Engineer: The target is the putative ankyrin repeat protein RBE_0357 from Rickettsia bellii.

Target sequence: MENNISNVRIHLHRKCDVNEQDIYGKTALHYAYTKRNIDIIKILLKCPGIKICIKDNDDYTPVDLICSTISSYIASSLENKIDEVDKLGETPHYENG

Starting minibinder: SRRERRRRALAPLRRGEDSGNYNIPFIEFMKRFIEELIAEAKESGDEDDLEDAEDFAEIFELILDALKRAQ

Predicted structure:
Amino acid sequence: MENNISNVRIHLHRKCDVNEQDIYGKTALHYAYTKRNIDIIKILLKCPGIKICIKDNDDYTPVDLICSTISSYIASSLENKIDEVDKLGETPHYENG
Amino acid sequence: SRRERRRRALAPLRRGEDSGNYNIPFIEFMKRFIEELIAEAKESGDEDDLEDAEDFAEIFELILDALKRAQ
């Protein structure tokens, strides 16, 4: 039965890889958007030293990818509610013009 | 009208990946809409929408923190 010592050495060596770019220029955070993995996105964003503005080979940052997805969600959700009677329709709240 | 102003305010959100302009002011703008979604989900009792909106709010806070550290 083989010992997993070499696996431990590999993990220790990789402790500084959070910002490493692959051959497409993408970091782990770029890929987290694609997998729709909210937990992984949060974990990576909490990593000390995480760089969220690294551009991939198509000039996209992880922030671009994550925010565009959430932006579309917000717009769709609020548009579905635009036709409802707004209980706060006569509200003192400001509308951001 | 209020309805027309809201539709105009939502237009930047629908452009998507337009020139990669997700900066601190724009993310703070988006976060205000997430806070509105959280309030509406609490009122309607839709727990799945609430969980999604709260997750997105946390992601925006984390992104804002990281962007501010880079300045």
């Amino acid at each position: 039965m083989e010992n997993n010592i070499s696996n431990v050495r590999i993990h220790l060596h990789r402790k500084c890889d959070v910002n490493e770019q692959d051959i497409y220029g993408k970091t782990a955070l770029h890929y987290a958007y694609t997998k729709r993995n909210i937990d992984i996105i949060k974990i990576l964003l909490k990593c000390p030293g995480i760089k969220i503005c690294i551009k991939d080979n198509d000039d996209y940052t992880p922030v671009d990818l994550i925010c565009s997805t959430i932006s579309s969600y917000i717009a769709s959700s609020l548009e579905n509610k635009i036709d409802e009677v707004d209980k706060l329709g006569e509200t003192p709240h400001y509308e951001n013009g | 009208s209020r309805r027309e102003r809201r539709r105009r305010a939502l237009a930047p959100l629908r452009r998507g990946e337009d020139s990669g302009n997700y900066n601190i002011p724009f993310i703070e703008f988006m976060k205000r809409f997430i806070e509105e979604l959280i309030a509406e989900a609490k009122e309607s009792g839709d727990e799945d929408d609430l969980e999604d909106a709260e997750d997105f709010a946390e992601i925006f806070e984390l992104i804002l923190d990281a962007l501010k550290r880079a300045q």

Analyst: All structures and binding changes here are computational predictions, not experimental observations.

Engineer: What does R2P+L67K do to the starting binder?

Analyst: It leaves predicted binding about the same. In helix 1, R2 has no lasting contact, and proline only grazes target I82, D86 and E90. In helix 3, lysine rests against target I52 as leucine did, perhaps using the hydrocarbon part of its side chain. The start remains the working design.

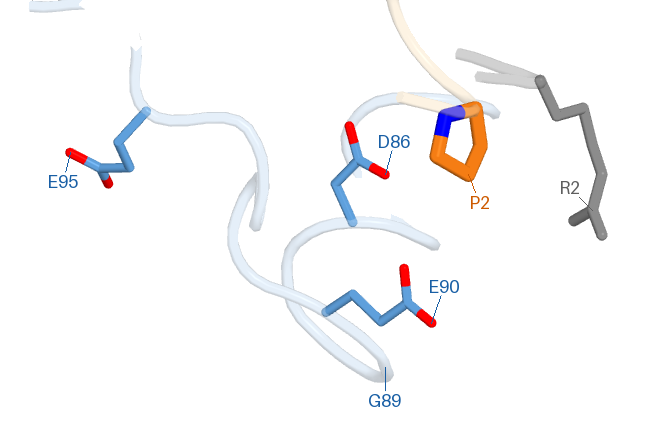
R2P is shown with target D86, G89, E90 and E95, with the old side chain gray, the new one orange and target residues blue. Each close-up shows one of several predicted models, with close polar atoms joined by dashes; the description keeps to bonds found in a majority of the models.

Engineer: How does R5N+F56W fare?

Analyst: This mutant is a poorer predicted binder and is dropped. Position 5 in helix 1 makes no stable contact either way. In helix 3, F56 lies against target I38, I70 and Y73, and tryptophan keeps these while adding I41. The larger ring may fit this hydrophobic patch less comfortably, though its effect cannot be separated from that of R5N.

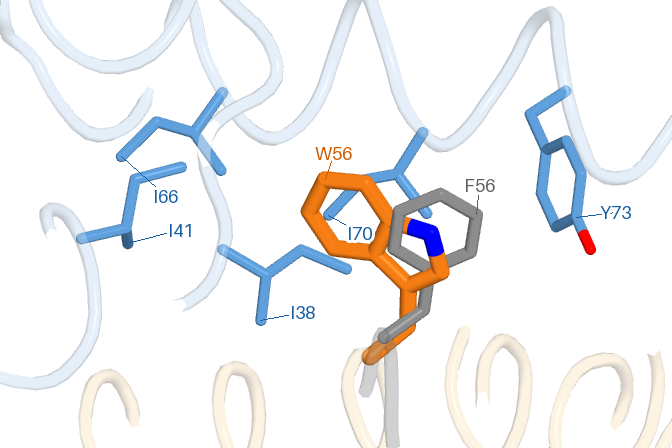
F56W is shown with target I38, I41, I70 and Y73.

Engineer: What about L13I+Y22G?

Analyst: It scores level with the working design, which stays. L13 in helix 1 touches target I74 and A75 and makes a backbone hydrogen bond to S71; isoleucine just leans on S71. The binder's loop residue Y22 covers target D64, C67 and S68, whereas glycine offers a backbone hydrogen bond to D64. The lost packing appears tolerable in this combination.

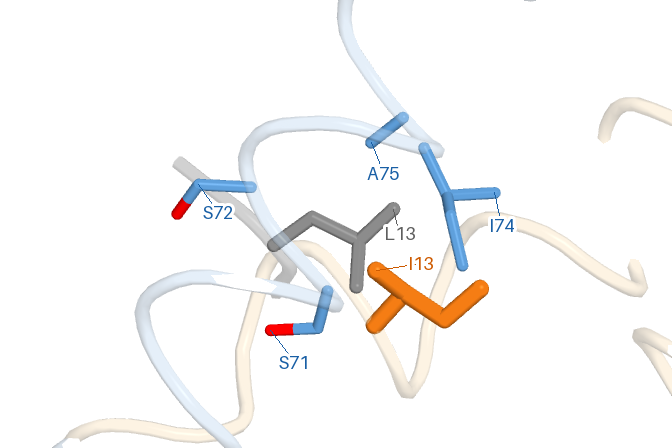
L13I is shown with target S71, S72, I74 and A75.

Engineer: And F33V+A66I?

Analyst: Predicted binding is essentially unchanged, so the pair is not kept. In helix 2, shrinking F33 to valine preserves contact with target I74 but gives up L78. In helix 3, enlarging A66 to isoleucine adds target L45 alongside I52. Hydrophobic packing lost in one place may be recovered in another.

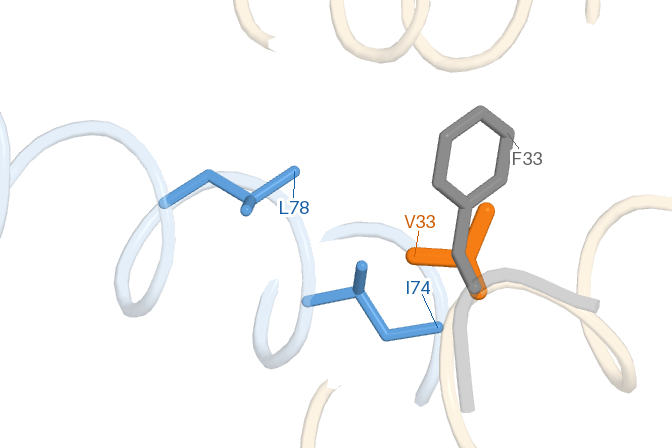
F33V is shown with target I74 and L78, the old binder overlaid on the new pose.

Engineer: What happens with Y22T+F60L?

Analyst: It is an equally good predicted binder, roughly, and the working design stands. Threonine lets go of target D64, C67 and S68. F60 in helix 3 touches target C67, I70 and I74, while the smaller leucine reaches only I70. Neither aromatic ring seems essential here.

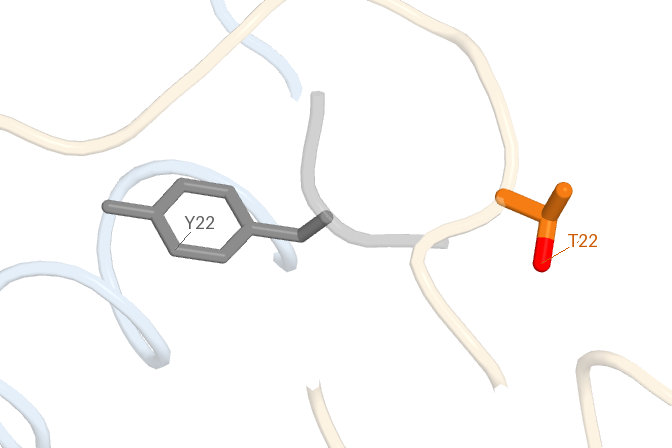
Y22T is shown with the old binder overlaid on the new pose and no target residue near enough to draw.

Engineer: How about combining L13I+Y22T?

Analyst: That is predicted to diminish binding, and it is set aside. Binder I13 loses the backbone hydrogen bond to target S71 and only brushes I74 and A75. This time binder T22 meets target V63 and C67 and hydrogen-bonds to D64. Binder R3 and R14 also lose contacts, so helix 1 may sit less well. Each mutation was tolerated with another partner, suggesting that the combination matters.

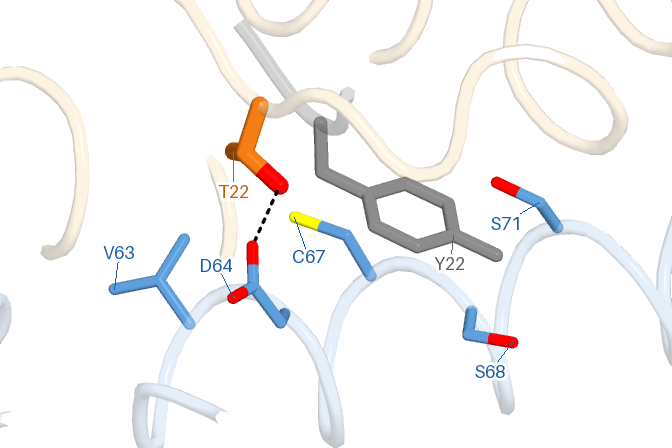
Y22T is shown with target V63, D64, C67 and S68.

Engineer: What does D49E+D52T do?

Analyst: It is predicted to boost binding and becomes the working design. Both helix 3 aspartates only skim target Y73. Glutamate, longer by a methylene, forms a salt bridge with target K81, and threonine settles against Y73. Extra reach toward a positive charge and an uncharged neighbor for the ring could both help, but neither mutation is tested alone.

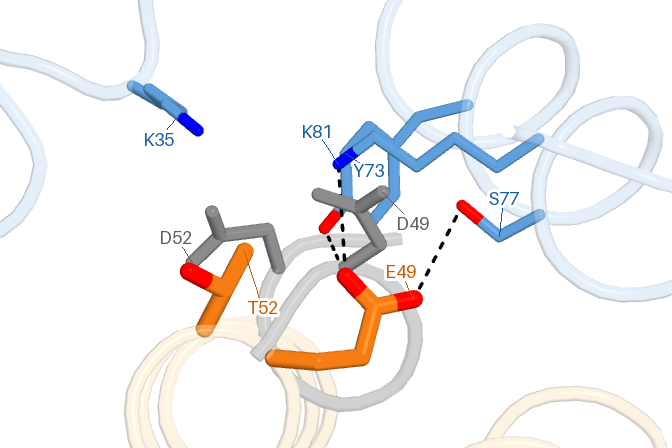
D49E+D52T is shown with target K35, Y73, S77 and K81.

Engineer: From there, what about R3Q+Y22P+F60L?

Analyst: The mutant scores below the working design and is discarded. In helix 1, glutamine loses R3's salt bridge to target D83. Proline in the loop contacts target V63, D64 and C67, and position 60 touches target I70 before and after. Binder L10 also leaves target L78 and E79, and binder L13 loses its backbone hydrogen bond. Proline's rigidity might disturb the placement of helix 1, but no single mutation can be blamed.

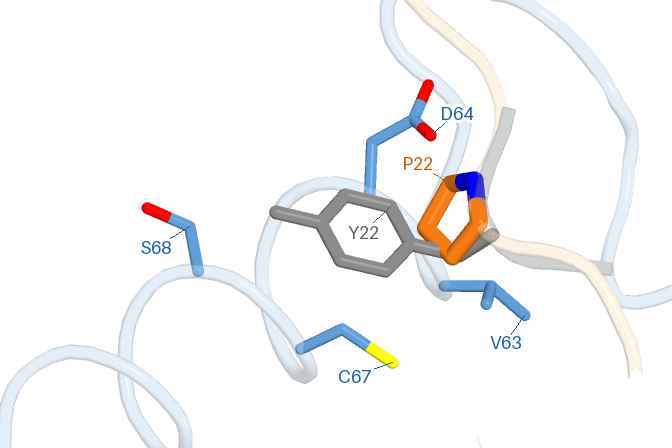
Y22P is shown with target V63, D64, C67 and S68.

Engineer: And R7Y+L10H+E58Y?

Analyst: It scores about the same, so nothing carries forward. In helix 1, position 7 grazes target E79 either way, while histidine abandons L10's contacts with target A75, L78 and E79. In helix 3, tyrosine replaces E58's salt bridges to target K42 and K46 with packing against both and a hydrogen bond to K46. The binder also shifts on the target, obscuring the individual effects.

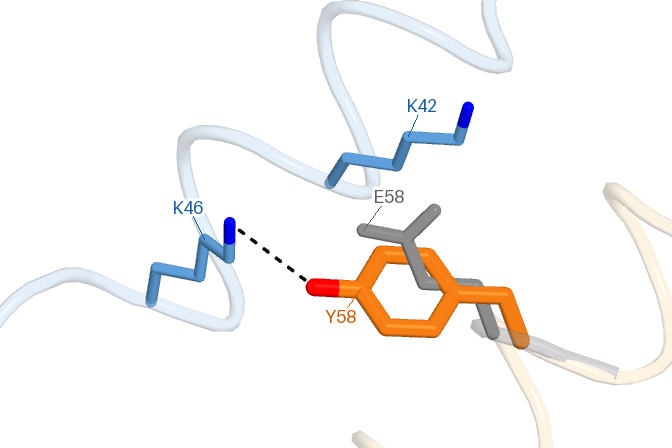
E58Y is shown with target K42 and K46.

Engineer: Where does E40I+E58D+I63L land?

Analyst: Predicted binding holds steady, and the working design stays. In helix 2, E40 only brushes target L78, whereas isoleucine lies against target K81, whose salt bridge to binder E49 disappears. In helix 3, the shorter D58 still pairs with target K42 but misses K46, and binder L63 retains target L45 but loses V63. New contacts elsewhere, including a salt bridge from binder R6 to target D83, may compensate.

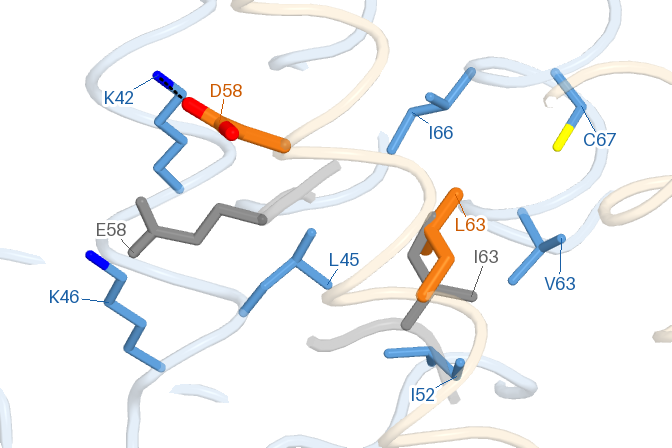
E58D+I63L is shown with target K42, L45, K46 and V63.

Engineer: What comes of R3N+A53S?

Analyst: This is a better predicted binder and takes over as the working design. Asparagine gives up R3's salt bridge to target D83 and only skims I82 and V85. In helix 3, A53 has no lasting contact, but serine hydrogen-bonds to target Y73. Binder L37 and E40 also engage target K81. A small hydroxyl partner for the tyrosine is a plausible reason, though R3N may contribute.

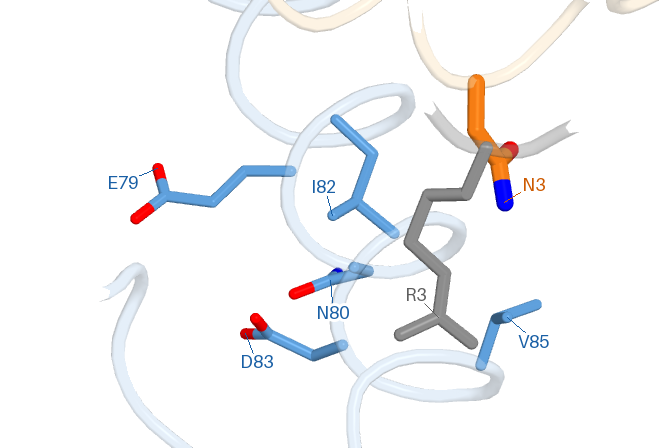
R3N is shown with target I82, D83 and V85.

Engineer: How does L13I+K68R compare?

Analyst: It scores on a par with the working design and is not adopted. Isoleucine again touches target S71 while losing the backbone hydrogen bond and the packing with I74 and A75. Binder position 68, in helix 3, has no persistent contact as either lysine or arginine. The contacts do not clearly explain why the losses are tolerated.

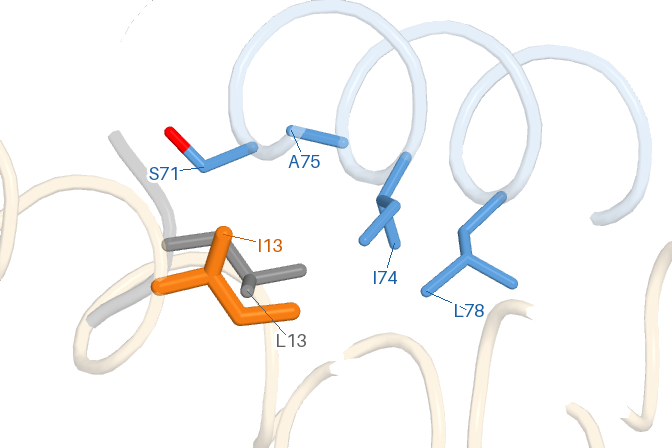
L13I is shown with target S71, I74, A75 and L78.

Engineer: What about E17K+E61Q?

Analyst: There is little change in predicted binding, so the working design remains. The binder's loop residue E17 hydrogen-bonds to target S68 and S72; lysine instead lies against target Y60 and L65, possibly an even trade of polar bonds for packing. Position 61 in helix 3 has no regular target partner in either form.

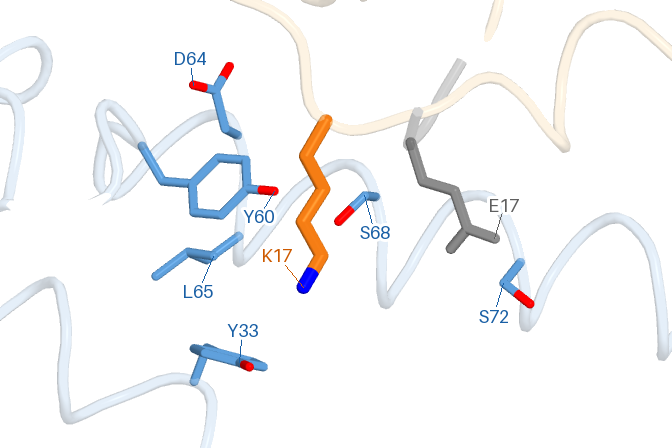
E17K is shown with target Y60, L65, S68 and S72.

Engineer: And Y22G+I34L+A66I?

Analyst: It scores above the working design and replaces it. Glycine sheds the tyrosine's contacts with target D64, C67 and S68 and merely grazes V63. Position 34 in helix 2 still meets target I74, and binder position 66 still meets target I52. Binder L13 gains packing with target S71, and binder M30 with target I74. A more flexible loop and reshaped hydrophobic side chains may let the helices settle better. Y22G and A66I each appeared in neutral mutants, but in other backgrounds, so I34L cannot take sole credit.

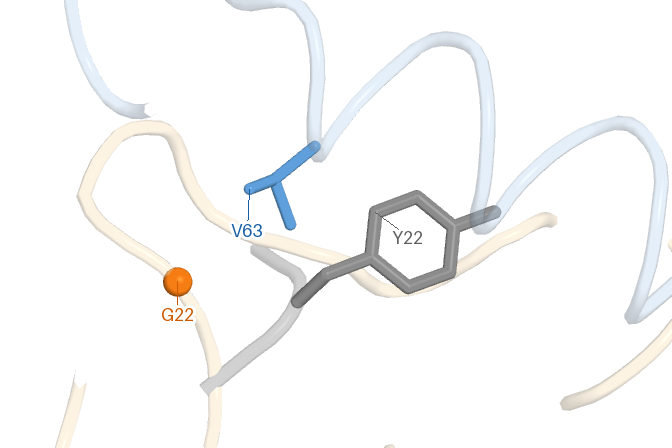
Y22G is shown with target V63, the old binder overlaid on the new pose.

Engineer: Which design ranks highest overall?

Analyst: That one, carrying R3N+Y22G+I34L+D49E+D52T+A53S+A66I. It is a far better predicted binder than the start, and its interface is modelled with confidence.

Final sequence: SRNERRRRALAPLRRGEDSGNGNIPFIEFMKRFLEELIAEAKESGDEDELETSEDFAEIFELILDILKRAQ

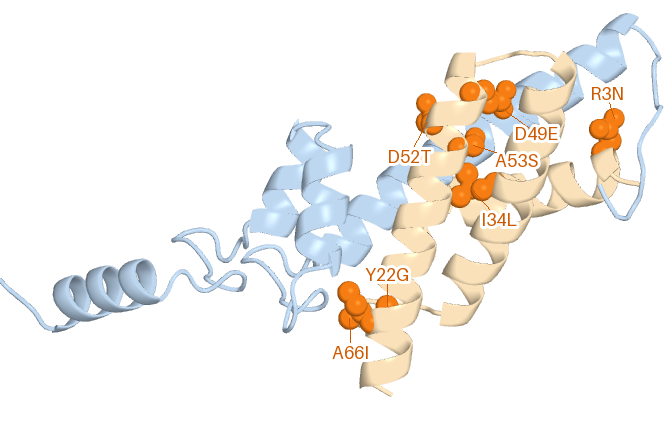
The final complex is shown with the target pale blue, the binder pale orange and side chains that differ from the start as orange spheres.

Engineer: What does this target want from a binder?

Analyst: The predictions favor a broad hydrophobic face with polar partners around it. On helix 3, binder F56, I59, F60, L62 and I63 cover the target surface around I38, I41, L45 and I70, while binder I66 and L67 meet target I52. On helix 2, binder I27, M30, F33 and L34 follow target C67, S71, I74 and L78. Helix 1 adds L10 and L13 around target A75.

They also favor acidic side chains facing the target's lysines: binder D55 and E58 at target K42 and K46, and binder E40 and E49 at target K81. Binder R7 and R14 pair with target D86 and E79. Beside target Y73, small uncharged hydroxyl residues, binder T52 and S53, each arrive in an improved mutant. Binder position 22 needs no aromatic ring, and glycine serves there.

The combinations the predictions disfavor are R5N+F56W, L13I+Y22T and R3Q+Y22P+F60L. These suggest caution with extra bulk at binder position 56, and with threonine or proline at position 22 when helix 1 is also altered.